The starting design is a 72-residue minibinder against a UBC core domain-containing protein from Ochrophyta.

Target: MELSVPDKLQTLKDYRLTIEYKHLKQNAPGGVFVIPSVNHLRIWYGVIFVRRGHYANGVFKFRVELPPDYNDAGTWPIIRFTSSVFNPMVSPITGELDLRSVFPEWLPGKHYMVTALTYLKKVFYMKDFSFPRPANPEAQALFQDDKRGFLERVEACVRESQETVYENEEGSSLRFTEPKPAHDKLREKILGTDQAAKSSLPPTGTRELKVSTAATTGAGEGSTEADRTQEHSGR

Starting binder: MTKKEKLRYMIMAMFQSLVNSELEENPDPEKLERKARSVSVKTEDMSEEELKDFLRLIAASVGLDVDLDDDD

Computed backbone of the complex, before any changes:
Amino acid sequence: MELSVPDKLQTLKDYRLTIEYKHLKQNAPGGVFVIPSVNHLRIWYGVIFVRRGHYANGVFKFRVELPPDYNDAGTWPIIRFTSSVFNPMVSPITGELDLRSVFPEWLPGKHYMVTALTYLKKVFYMKDFSFPRPANPEAQALFQDDKRGFLERVEACVRESQETVYENEEGSSLRFTEPKPAHDKLREKILGTDQAAKSSLPPTGTRELKVSTAATTGAGEGSTEADRTQEHSGR
Amino acid sequence: MTKKEKLRYMIMAMFQSLVNSELEENPDPEKLERKARSVSVKTEDMSEEELKDFLRLIAASVGLDVDLDDDD
């Protein structure tokens, strides 16, 4: 069977996406989860669970769009938060994460979706922002000149991320659900012989450490002890 | 890439994120390697539907539900 020009193009596109999956498999940042849309291979739905720092307990949903010619040179992924995020590198108007300030070039063989996701995680943990053209100049100015005001705005966006965690949009491949009592058994099955190295993560339906935010949101206030990594909704 | 290969990579990527999050709290690099190998071994012979169920289980462990069906 000889390949037509359209078949060769599809094979090349499939190969490029295979490379992205391989890098995700090897290098996925902790607390960052992404799943492609069932209907569109270049749209991915994601969430980050922030465990420490100023954004601790925040659960921020986002969407990744890979341009049609990804990953030719100059085809940055477009990452847009669908949760409200107050951060110098996230546009307050569109929710877009500014990748170009730190990756002035986007090159095949060097930059991958996981490169962008690693930076996405980093902006929630950075201890300094001094970019010449930040995506959110107000956030950078507050960080530099009125740190208390910055932290109040961050606390507000963290709280909002938790309060909207179960607002799931139709069409999203990732949705948040309430924890179920059987999650311990699920973890044991996932890990197989979980040989008592205690390597399983705590079940989302039980007491939780950093992710105590969402799993019990419906039960308590002031503290969300639900699923520690709860949030979601595709968008 | 086949549907099964895509599902296995997604399982391993989500699991890697889960374990890396655990390592940030309790550093144990050999634990990461054991967990990743265990998942790779367990998924090697799974059918497509078993892989979907396994991915749903991993997602559920962190409070997520994933849509893997082309729609009813």

The binder's first helix lies across target Tyr21, Phe33 and Ile35. Its third helix meets target Leu186 and Ile190, and an extended segment pairs with the backbone of target Ser173, Arg175 and Thr177. All structures and binding outcomes here are computed, with no experiment behind them. Each design is compared with the baseline, the best design so far.

## Design 1

Aspartate 67, which pairs with the backbone of target Ser173, is changed to valine. Relative to the baseline, the predicted interaction is stronger, and Val67 is kept. The pose shifts, but the pairing survives and valine adds packing on target Arg175. Its preference for extended backbones may also help.

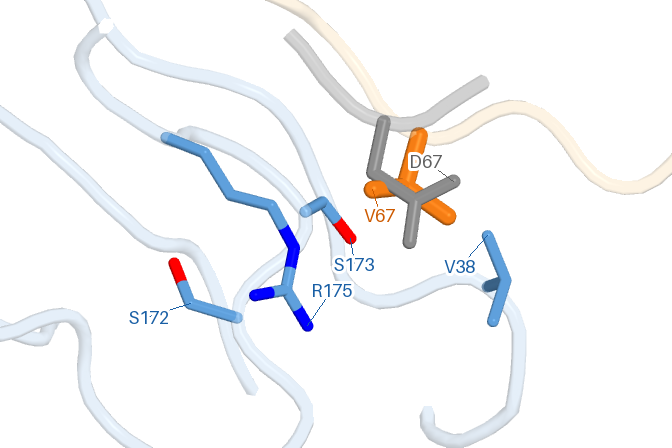
Aspartate 67 (gray) to valine (orange), with target Ser173 and Arg175 (blue). Throughout, dashed lines are the polar contacts of just the one model drawn; a bond that most other predictions lack is treated as absent in the text.

## Design 2

Leucine 18, now resting against target Arg187 and Leu191, is changed to tyrosine. In predicted binding, this is a step backward. Tyrosine touches target Leu191 and Leu201 but not Arg187, and binder Phe15 loses target Ile190, suggesting that the ring disturbs neighboring packing.

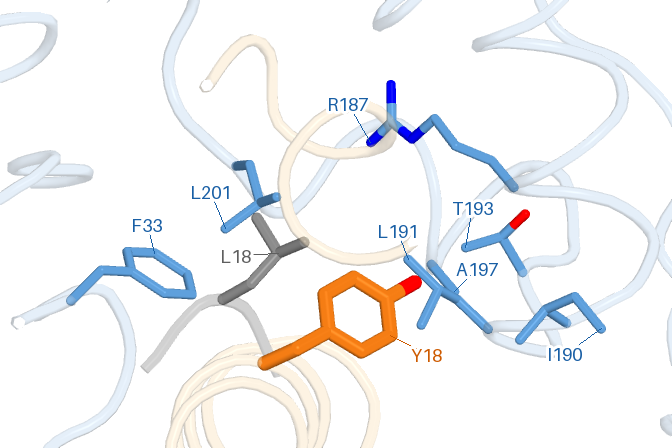
Leucine 18 to tyrosine, with target Arg187, Leu191 and Leu201.

## Design 3

Tyrosine 9, which lies against target Tyr21, Lys22 and Lys25, is changed to leucine. Modelled binding worsens. Leucine retains only Tyr21, apparently covering less of this target helix.

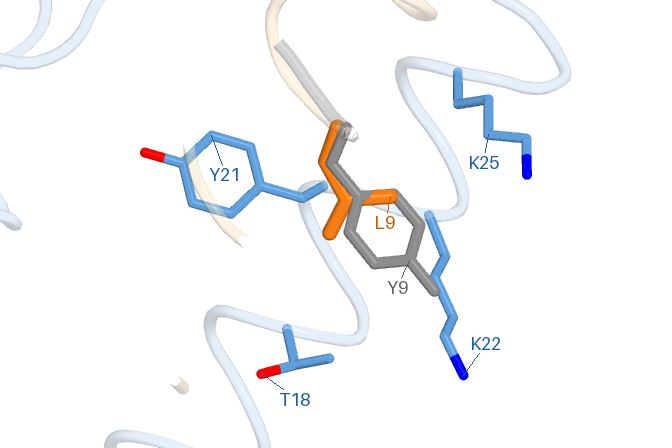
Tyrosine 9 to leucine, with target Tyr21, Lys22 and Lys25.

## Design 4

Leucine 18, in contact with target Arg187 and Leu191, is changed to aspartate. Predicted affinity falls. The pose shifts, and aspartate merely grazes target Phe33. A short, charged side chain probably cannot supply leucine's nonpolar packing.

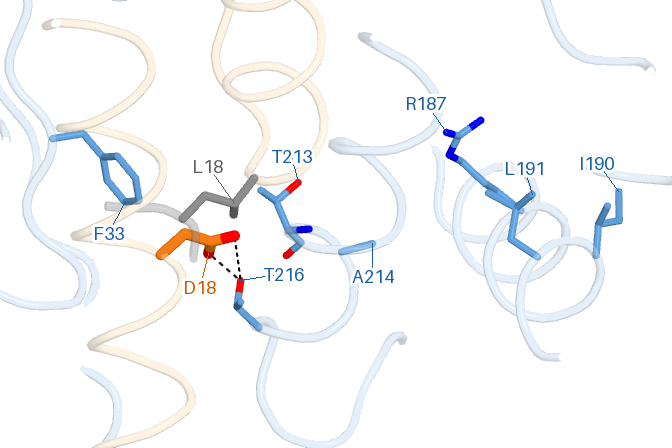
Leucine 18 to aspartate, with target Phe33, Arg187 and Leu191.

## Design 5

Glycine 63, whose backbone bonds to that of target Thr177, is changed to isoleucine. The replacement sharply lowers expected affinity. No reliable pose emerges, so the cause is uncertain; branching close to the backbone may suit this loop poorly.

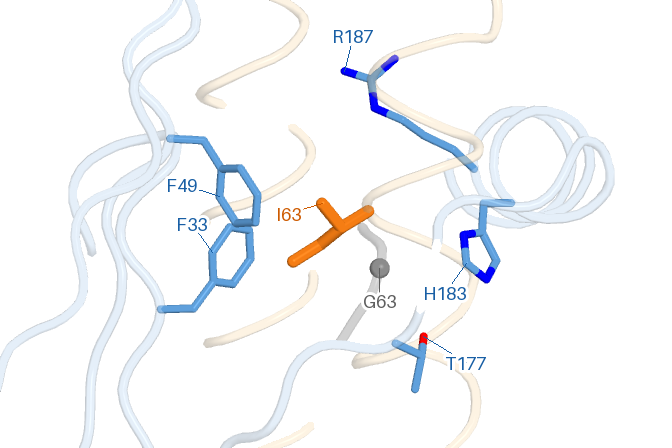
Glycine 63 to isoleucine, laid onto the baseline pose, with target Thr177 and His183.

## Design 6

Three replacements come together: serine 17 to tryptophan, serine 38 to tyrosine and aspartate 65 to methionine. Ser17 hydrogen-bonds to the backbone of target Pro29, Gly31 and Val32, Ser38 has no consistent partner, and Asp65 pairs with target Arg175. The predicted interaction is far weaker, and the binder cannot be placed with confidence. Tryptophan may crowd the target loop, though its effect is not isolated.

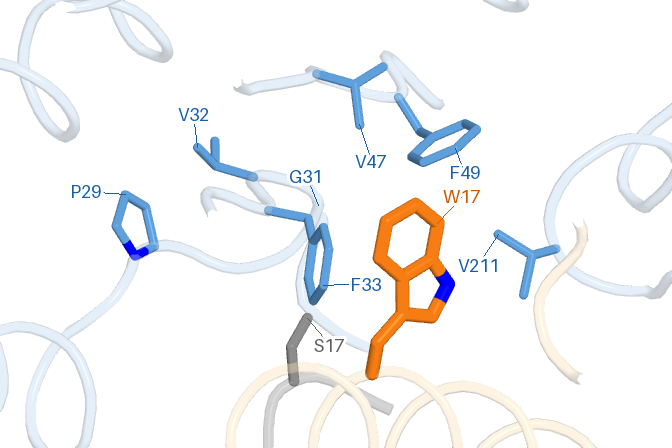
Serine 17 to tryptophan, with target Pro29, Gly31, Val32 and Phe33.

## Design 7

Valine 66, which touches target Ile35, is changed to glutamate. For computed binding, this is a large step backward. The pose is uncertain, but placing a charge against a hydrophobic residue is a plausible cost.

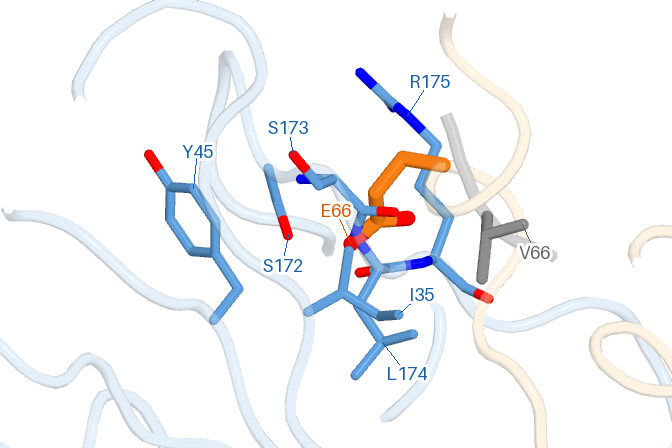
Valine 66 to glutamate, laid onto the baseline pose, with target Ile35 and Leu174.

## Design 8

Tyrosine 9 is changed to phenylalanine, removing the hydroxyl from the ring beside target Tyr21, Lys22 and Lys25. Predicted binding worsens. Phenylalanine meets target Leu17 and Tyr21 but neither lysine, so the hydroxyl may help position the ring.

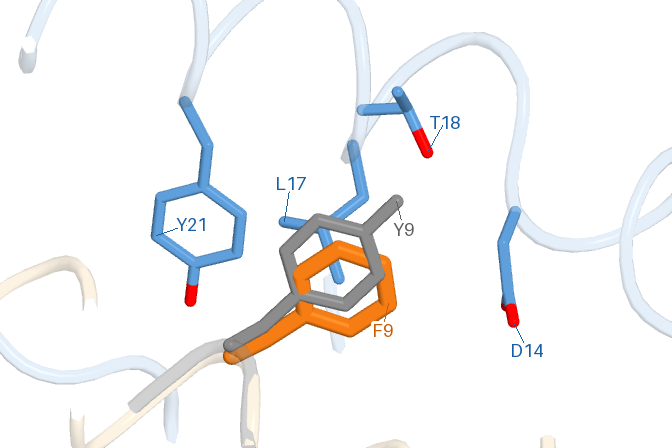
Tyrosine 9 to phenylalanine, the old binder laid onto the new pose, with target Leu17 and Tyr21.

## Design 9

Methionine 10, which sits against target Tyr21 and Pro36, is changed to leucine. Computed affinity rises, and Leu10 joins the baseline. Leucine keeps both contacts and adds target Trp44, suggesting that its branched shape fits this hydrophobic patch better.

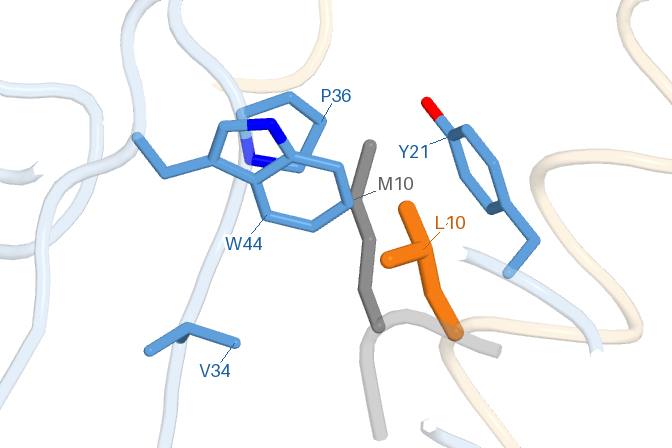
Methionine 10 to leucine, with target Tyr21, Pro36 and Trp44.

## Design 10

This design changes alanine 13 to leucine, glutamate 24 to alanine and valine 67 to aspartate. Ala13 touches target Leu24, Glu24 forms a salt bridge with target Lys121, and Val67 meets target Ser173 and Arg175. Together they greatly lower predicted affinity, leaving no dependable pose. Crowding, a lost charge pair and reversal of the earlier gain could each contribute.

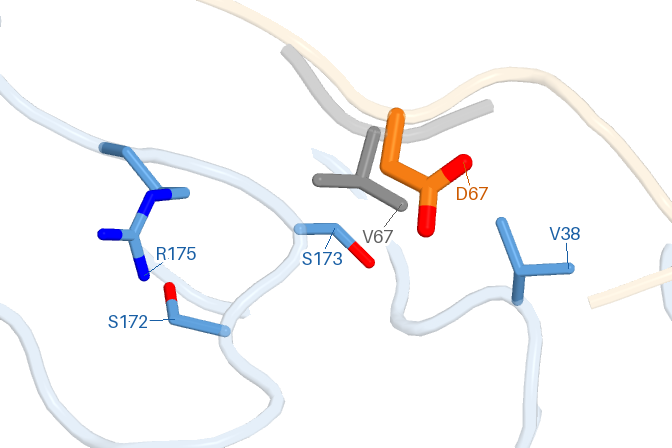
Valine 67 to aspartate, with target Ser173 and Arg175.

## Design 11

Serine 17 is changed to alanine, removing the hydroxyl that bonds to target Pro29, Gly31 and Val32. The modelled interaction is neither stronger nor weaker, and serine stays. Alanine retains a backbone bond to target Gly31 and packing on Phe33, so small size may matter more than the hydroxyl.

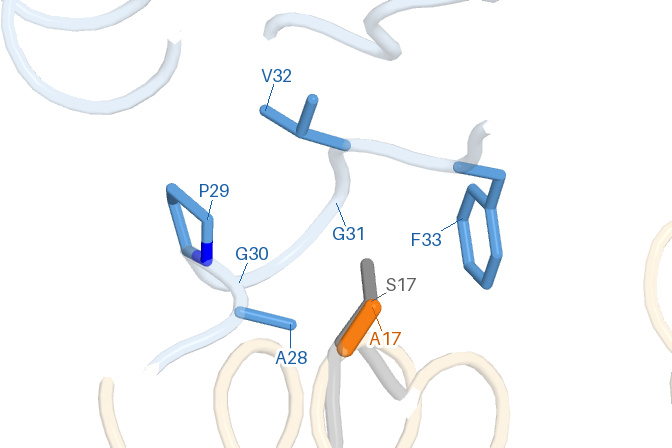
Serine 17 to alanine, with target Pro29, Gly31, Val32 and Phe33.

## Design 12

Leucine 10, nestled among target Tyr21, Pro36 and Trp44, is changed to tyrosine. This is a setback for predicted binding. Tyrosine trades target Trp44 for Ile35, while binder Lys6 loses target Tyr21 and binder Glu25 loses target Arg51. The ring may be too bulky here.

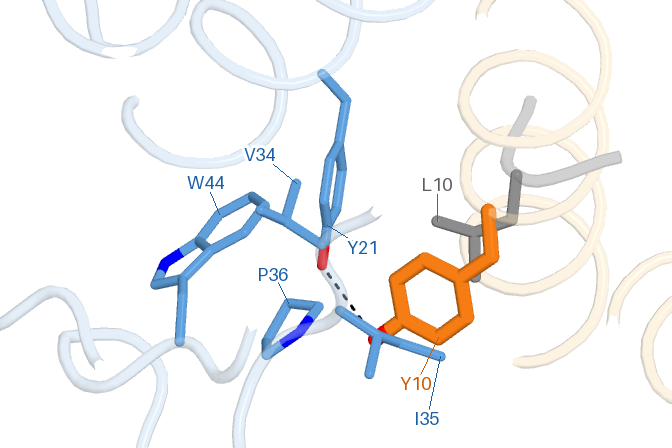
Leucine 10 to tyrosine, with target Tyr21, Ile35, Pro36 and Trp44.

## Design 13

The replacements are tyrosine 9 to valine, leucine 57 to threonine and serine 61 to valine. Tyr9 contacts target Tyr21, Lys22 and Lys25, Leu57 now lacks a steady partner, and Ser61 only brushes target His183, Leu186 and Arg187. Expected affinity stays about at baseline, and none is kept. Val9 retains target Tyr21 and Lys25, Thr57 meets Leu186, and Val61 engages Leu186 and Arg187. Gains there may offset a loss at position 9.

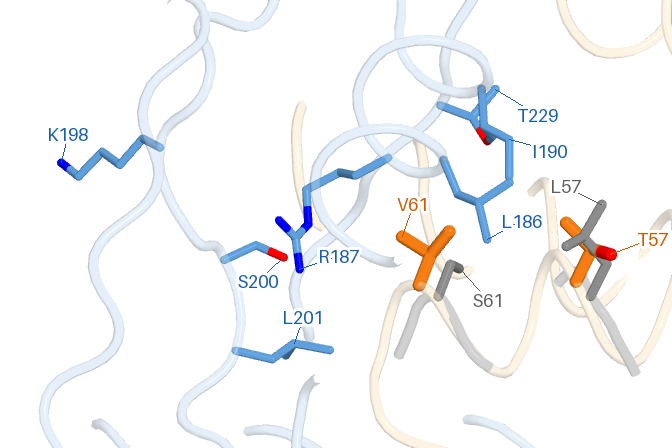
Serine 61 to valine and leucine 57 to threonine, with target Leu186 and Arg187.

## Design 14

This design changes glutamine 16 to arginine, lysine 35 to arginine and glycine 63 to histidine. Gln16 touches target Lys25 and Ala28, while Lys35 and Gly63 bond to target Leu191 and Thr177, respectively. The predicted interaction is stronger, and all three are kept.

In a shifted pose, Arg16 adds target Gln26 and Asn27, and Arg35 bonds to the backbone of target Lys189 and Ile190. His63 keeps Thr177, packs against target Phe176 and Pro179, and hydrogen-bonds to His183. Any of these could explain the gain, but position 63 evidently can accept a side chain.

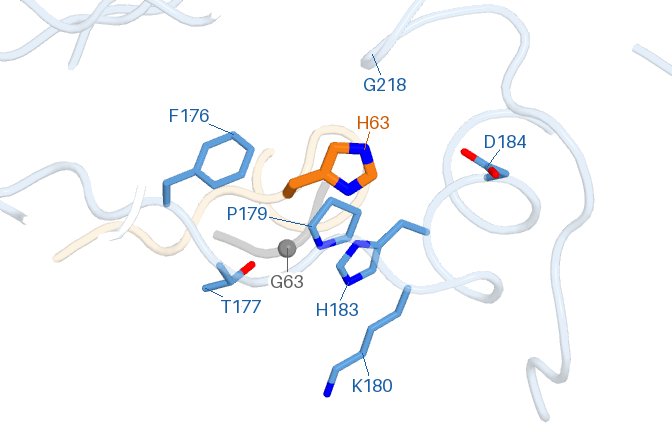
Glycine 63 to histidine, with target Phe176, Thr177, Pro179 and His183.

## Design 15

The replacements are methionine 14 to phenylalanine, serine 21 to methionine, glutamate 25 to aspartate and lysine 31 to arginine. On the target, Met14 touches Phe33 and Ile35, Ser21 meets Gly30 and Arg51, Glu25 pairs with Arg51 and Arg52, and Lys31 bonds to Gly192. Modelled binding improves, and all four are kept.

The pose shifts, with Phe14 and Asp25 retaining their predecessors' partners. Met21 adds target Gly31 and Phe33, Arg31 adds a bond to the backbone of target Leu191, and binder Glu24 gains a salt bridge with target Arg51. Broader packing and extra polar contacts probably help, though no single replacement can be credited.

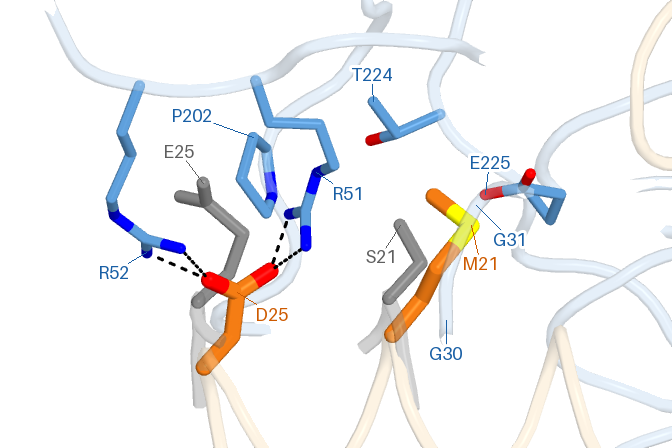
Serine 21 to methionine and glutamate 25 to aspartate, with target Gly30, Gly31, Arg51 and Arg52.

## What the predictions favor

Design 15 is the best overall, with a confidently modelled interface and far better predicted binding than the start. It carries the replacements from designs 1, 9, 14 and 15.

Final binder: MTKKEKLRYLIMAFFRSLVNMELEDNPDPERLERRARSVSVKTEDMSEEELKDFLRLIAASVHLDVVLDDDD

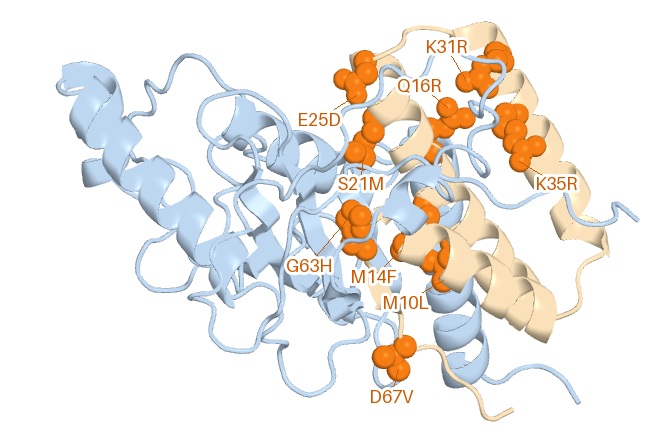
The final complex, with the target pale blue, the binder pale orange and replaced side chains as orange spheres.

The predictions favor a hydrophobic center: binder Leu10 against target Tyr21, Pro36 and Trp44, and nonpolar side chains at binder positions 14, 18, 21, 64 and 66 around target Phe33 and Ile35. Tyrosine suits binder position 9, and serine or alanine suits 17. Backbone pairing runs through binder positions 63, 65 and 67, with histidine accommodated at 63 and valine preferred to aspartate at 67. The best design also sets acids at 24 and 25 against target Arg51 and Arg52, and arginines at 31 and 35 against the target backbone.

In the binder, the predictions disfavor tyrosine at 10 or 18, acids at 18 or 66, leucine or phenylalanine at 9, and isoleucine at 63. Bulk at 13 or 17 is also suspect, although that evidence comes only from combined replacements.